# Editing a nanobody against a Microvirga oxidoreductase

The target is a putative oxidoreductase from Microvirga, possibly just one domain of it. Every structure and binding outcome here comes from computation, not experiment.

Target sequence: MASDPVETARAARERLVVRRRGLLDDIASMEKISIDDALDLKIVQDAIDVVDRSIEEEHAQRSRLYDAVDESGSEARPL

Starting nanobody: QVQLVESGGGLVQSGDSLRLSCTASGRISGIVFVGWYRQAPGKRRELVADILLAGSTDYADSVKGRFTISRDNTKDTVYLQMNSLKPEDTAVYYCNALDVATAEEYWGKGTQVTVSS

Residues are numbered sequentially along each chain, not by an antibody scheme.

The starting nanobody sits against the target's helices. Its CDR2 loop hydrogen-bonds around the target's D40 and forms a salt bridge from D50 to the target's R19. CDR1 touches the target's R15 and I43, while CDR3 covers the target's A9, A12, L16 and A47. Each mutant is built on the best design so far, the incumbent, and compared with it.

## I28->T and F33->M

Is this mutant predicted to bind the target worse?

Result: No, better. In CDR1, F33 rests against the target's R15, whereas M33 reaches both R15 and R19. Flexible methionine may fit better along the arginines' hydrocarbon stems. Position 28 makes no lasting contact either way, but neither edit is tested alone. Both are carried forward.

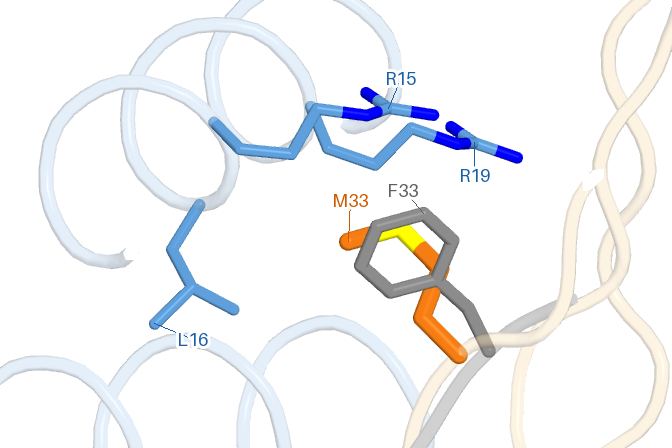
F33->M near the target's R15, L16 and R19, with the old side chain gray, the new one orange and target residues blue. Here and below, any dashes link polar atoms that lie close in one sampled model; some don't hold up in repeat predictions, and the text doesn't count them.

## L98->Y and E104->Y

Do these tyrosines make the binder stickier in the model?

Result: No, less sticky. In CDR3, Y98 keeps leucine's contacts with the target's A12 and L16 but loses R15, as does the binder's M33. Y104 gives up glutamate's contact with the target's T8. The rings may be too bulky here, and the incumbent stays.

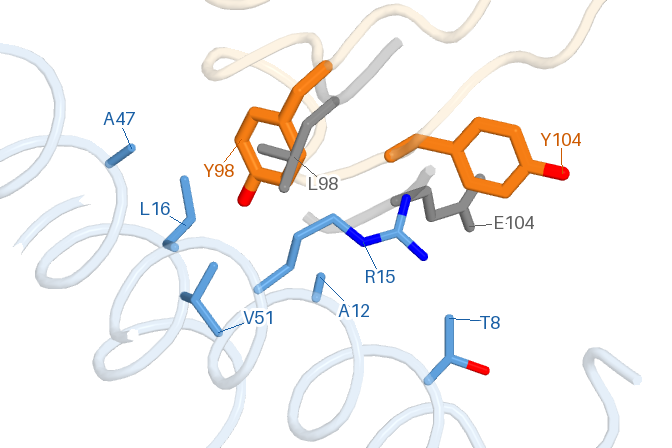
L98->Y and E104->Y near the target's T8, A12, R15 and L16.

## L53->V

Can I order L53->V without expecting to lose binding?

Result: Yes, predicted binding improves. At this CDR2 position, both residues touch the target's I43 and hydrogen-bond through the backbone to its D40, so the contacts do not explain the gain. V53 joins the incumbent.

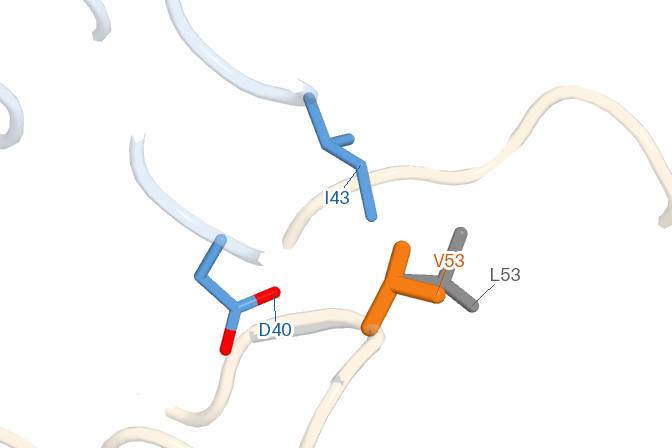
L53->V beside the target's D40 and I43.

## E104->Q

E104->Q would impair predicted recognition of the target. True?

Result: Not true; modelled recognition improves. Glutamine keeps glutamate's contact with the target's T8, and the binder's neighboring E105 gains one with the target's A12. A neutral amide of similar size may be easier to tuck against the helix than a charge. Q104 is kept.

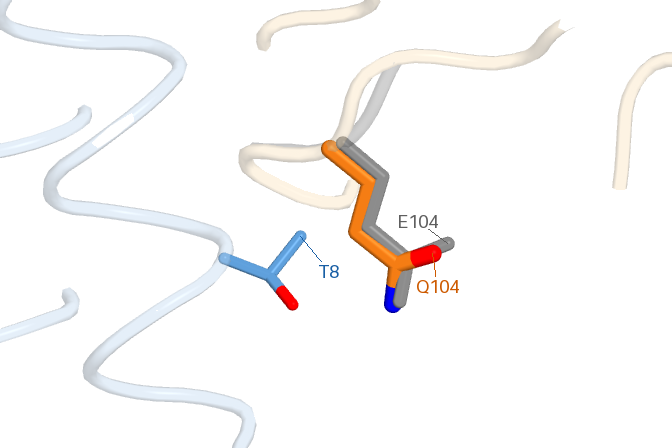
E104->Q beside the target's T8.

## T57->L and N96->K

Is this pair expected to weaken binding?

Result: Yes, predicted binding is worse. In CDR2, T57 only grazes the target's R19, while L57 makes a backbone hydrogen bond to it. In CDR3, however, K96 loses asparagine's hydrogen bond to the target's R15 and puts a positive charge near that arginine, a plausible cost. The binder's M33 also loses the target's R19. Neither edit is kept.

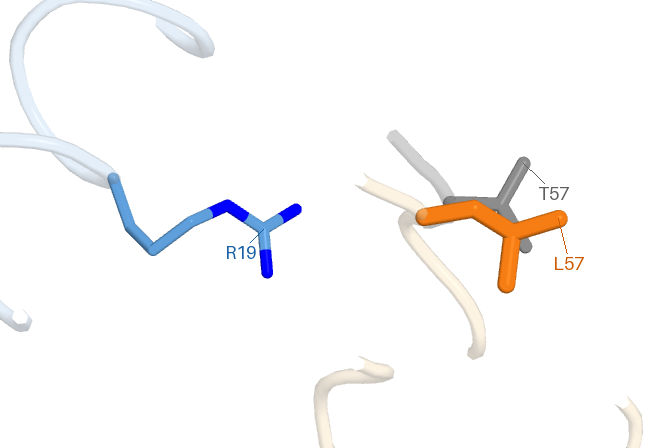
T57->L beside the target's R19.

## L52->V and A103->G

Do these smaller residues give a stickier binder in the model?

Result: No, far less sticky. Before the edits, CDR2's L52 touches the target's R19, L23 and D40, and CDR3's A103 touches its A9 and V51. Afterward the binder cannot be placed reliably. Trimming both side chains may remove too much support, and the incumbent stands.

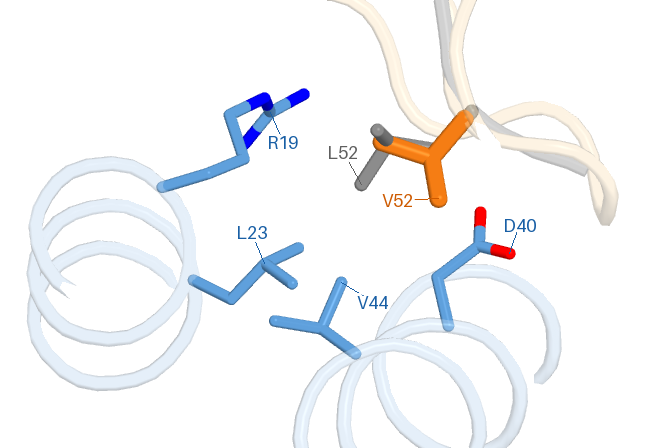
L52->V with the target's R19, L23, D40 and V44.

## A54->R and L98->I

Can I order this mutant without worrying about a predicted loss of binding?

Result: Yes, computed binding improves. CDR2's A54 lies against the target's D36, L39 and D40. Arginine forms salt bridges with both aspartates and lays its stem along L39 and I43, although several CDR2 backbone hydrogen bonds to D40 disappear. I98 adds the target's R15 to the A12 and L16 that leucine touches in the incumbent. Either edit could be responsible, and both are carried forward.

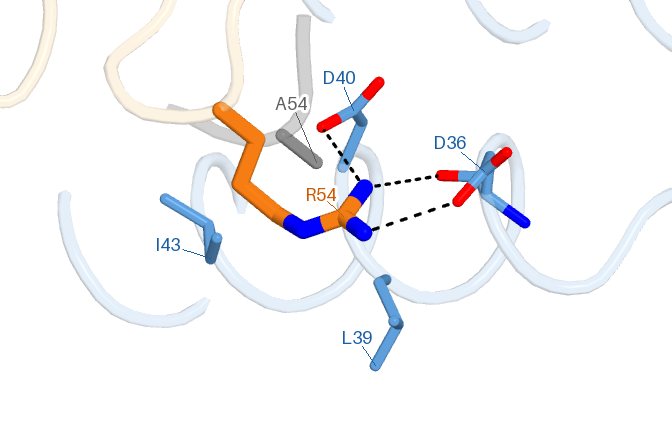
A54->R among the target's D36, L39, D40 and I43.

## I98->V

I98->V would impair recognition in the model. True?

Result: Not true; predicted recognition stays about steady. The shorter valine loses the target's A12 but holds R15 and L16. The binder's M33, Y37 and E105 gain contacts with those two residues, perhaps compensating. The incumbent keeps I98.

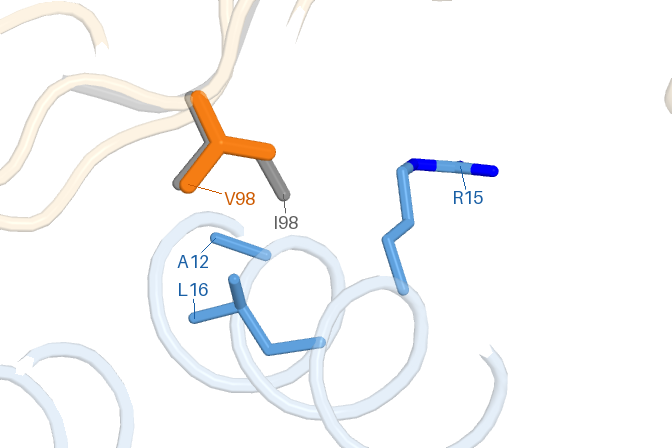
I98->V beside the target's A12, R15 and L16.

## R54->F and I98->S

Is this mutant going to bind worse in the prediction?

Result: Yes, far worse. F54 still covers the target's D36, L39, D40 and I43 but cannot form salt bridges. Small, polar S98 loses all of isoleucine's steady contacts, probably leaving the hydrophobic patch at the target's A12 and L16 uncovered. The two effects cannot be separated, and both edits are dropped.

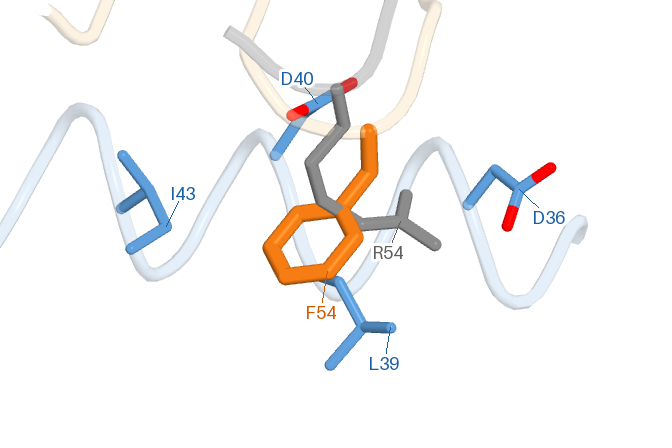
R54->F among the target's D36, L39, D40 and I43.

## V100->W

Does V100->W make the modelled binder stickier?

Result: No, far less sticky. In CDR3, valine touches the target's A47, and tryptophan reaches V50 as well. Yet the binder's R54 loses its salt bridge to the target's D40, and S56 loses a hydrogen bond to the target's R19. The large ring may shift the whole binder. V100 stays.

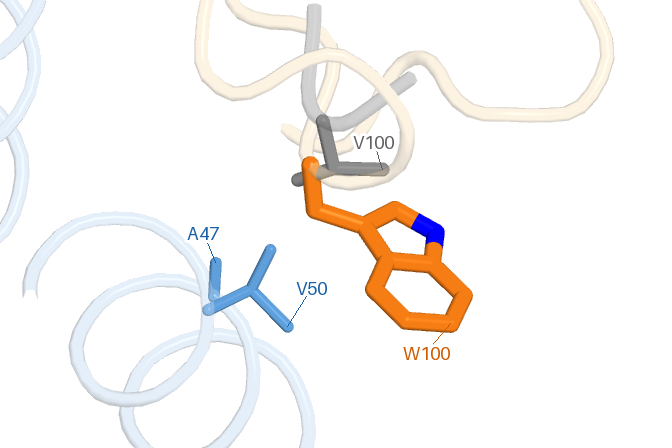
V100->W against the target's A47 and V50.

## D50->K and L52->V

Can I order these edits and expect binding to hold?

Result: No, predicted binding drops sharply. D50 forms a salt bridge with the target's R19, which lysine would be expected to repel. The binder adopts a different pose, with K50 pairing with the target's D46 close to its like-charged K42. V52 meets the target's V50 instead of leucine's R19, D40 and V44. Charge reversal is a plausible cause, but L52->V may contribute. The incumbent is unchanged.

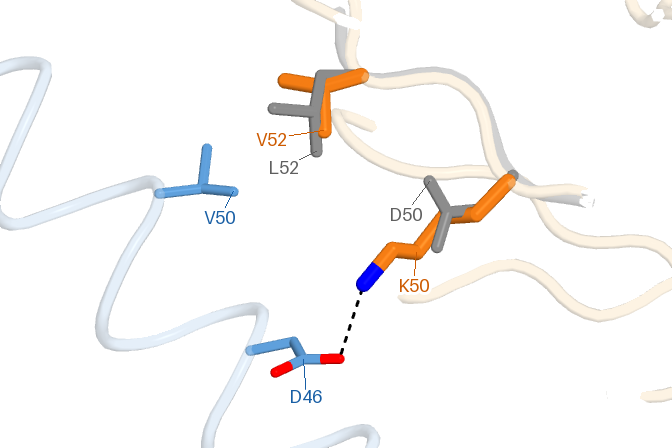
D50->K and L52->V near the target's D46 and V50, with the old binder laid onto the new pose.

## V53->T and S56->F

This pair would impair computed recognition. True?

Result: True, predicted recognition is greatly impaired. Threonine resembles valine in shape but is more polar, and it loses contact with the target's I43. Also in CDR2, F56 lies against the target's R19 and L23 and keeps the backbone hydrogen bond to R19, but lacks serine's side-chain bond. Each edit seems to mismatch its partner's chemistry, and neither is kept.

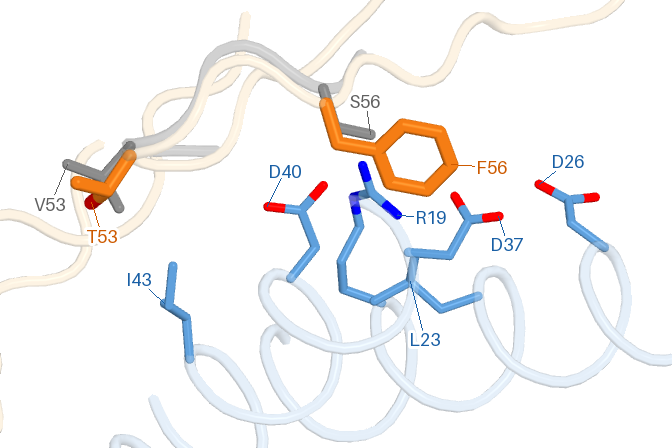
V53->T and S56->F near the target's R19, L23, D40 and I43.

## L52->P and T57->D

Should we expect this mutant to bind worse?

Result: Yes, far worse in the prediction. In the incumbent, L52 touches the target's R19, D40 and V44, and T57 brushes R19. The mutant has no dependable pose to inspect. Proline may distort CDR2, though the added aspartate could also matter. Both edits are dropped.

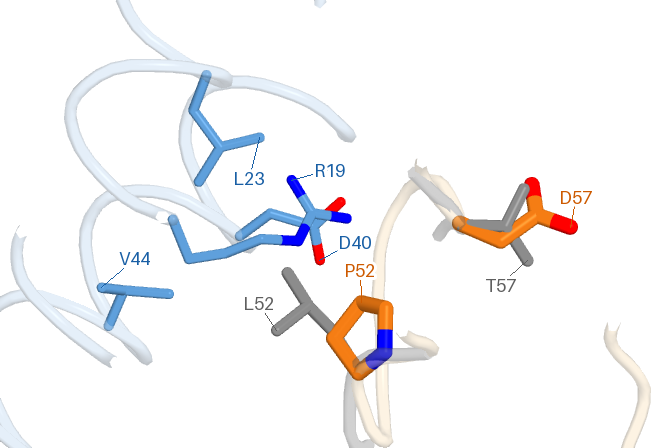
L52->P and T57->D near the target's R19, D40 and V44, with the mutant laid onto the earlier design's pose.

## A103->M

Is A103->M predicted to make the binder stickier?

Result: No, much less sticky. Alanine touches the target's V51, and methionine adds V50 and S54. Meanwhile, the binder's D50 fits less closely against the target's R19. Despite its extra contacts, the longer side chain may act as a wedge. A103 stays.

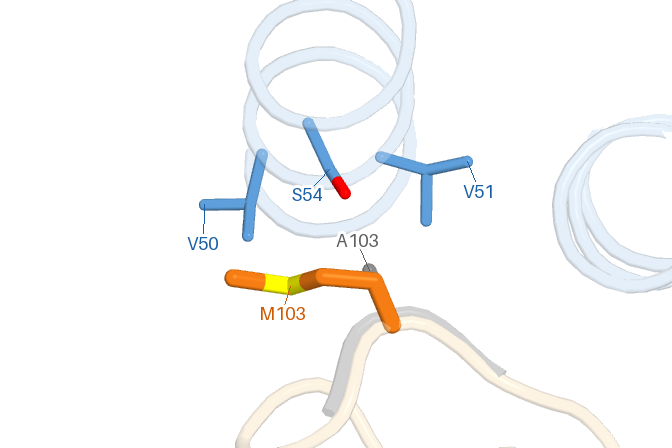
A103->M against the target's V50, V51 and S54.

## L52->N

Can I order L52->N without risking predicted binding?

Result: No, binding is expected to drop. Asparagine trades leucine's contacts with the target's R19, D40 and V44 for a hydrogen bond to D40. The binder's M33 and Y37 also lose their fit against the target's R15. The new bond apparently cannot replace hydrophobic filling, so L52 stays.

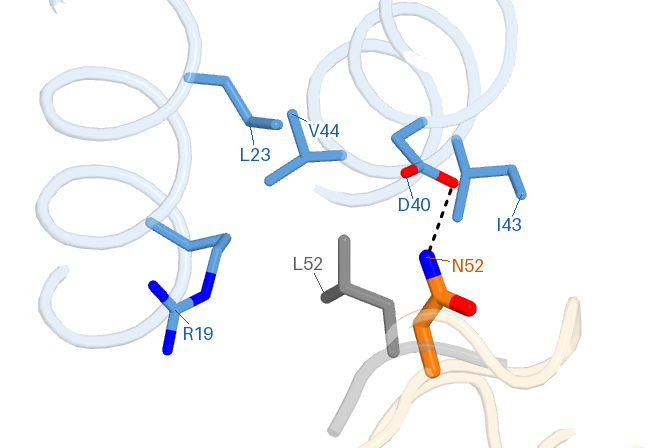
L52->N among the target's R19, D40 and V44.

## S29->F and R54->A

These edits would impair modelled recognition. True?

Result: Not true; predicted recognition stays about the same. Position 29 in CDR1 has no lasting contact as either residue. A54 loses the salt bridges but still touches the target's D36 and L39, and backbone hydrogen bonds from binder positions 53 to 55 to the target's D40 return. This suggests that CDR2 has two comparable ways to engage the acidic patch. The incumbent remains.

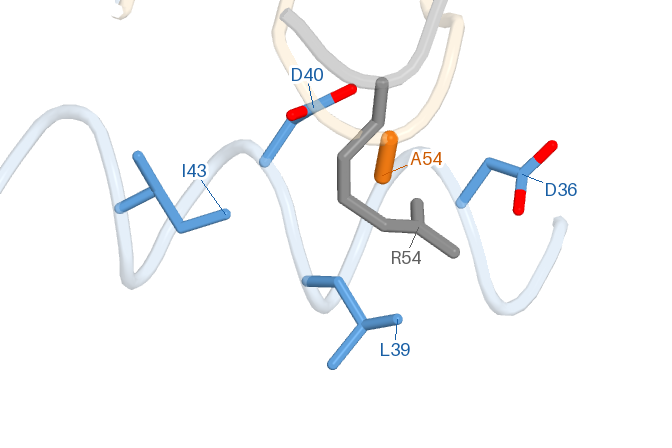
R54->A among the target's D36, L39, D40 and I43.

## The overall best design

The best design carries I28->T, F33->M, L53->V, A54->R, L98->I and E104->Q. It is predicted to bind far better than the start, with a confidently modelled interface.

Final sequence: QVQLVESGGGLVQSGDSLRLSCTASGRTSGIVMVGWYRQAPGKRRELVADILVRGSTDYADSVKGRFTISRDNTKDTVYLQMNSLKPEDTAVYYCNAIDVATAQEYWGKGTQVTVSS

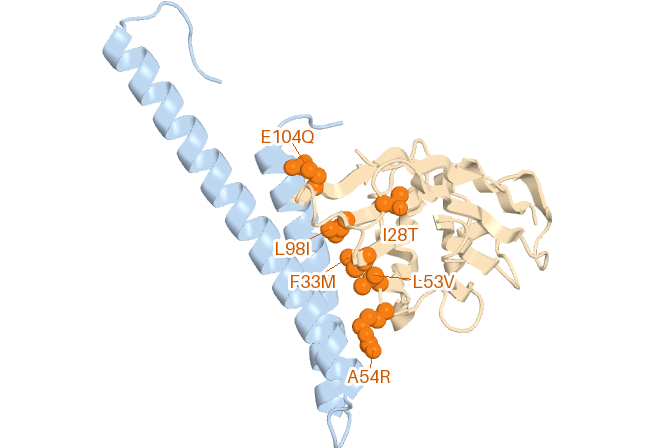
The whole final complex, with the target pale blue, the binder pale orange and side chains that differ from the start as orange spheres.

## What this target wants

The predictions favor a binder that surrounds the target's R15 and R19. In the best design, M33 lies along both, D50 and S56 bond to R19, and E105 forms a salt bridge with R15. Mutants that place lysine at binder position 50 or 96 fare worse, though each carries a second edit.

They also favor moderate aliphatic side chains: leucine at 52 between the target's R19, D40 and V44, valine at 53 against its I43, and isoleucine or valine at 98 against its R15 and L16. The target's D36 and D40 appear to accept either salt bridges from R54 or, with A54, backbone hydrogen bonds to D40. Near the target's T8, glutamine is preferred to glutamate at 104.

The models argue against a polar replacement for L52 and against bulk at 100 and 103, where valine and alanine suit the target's A47 and V51. Extra contacts at one position can cost the fit elsewhere.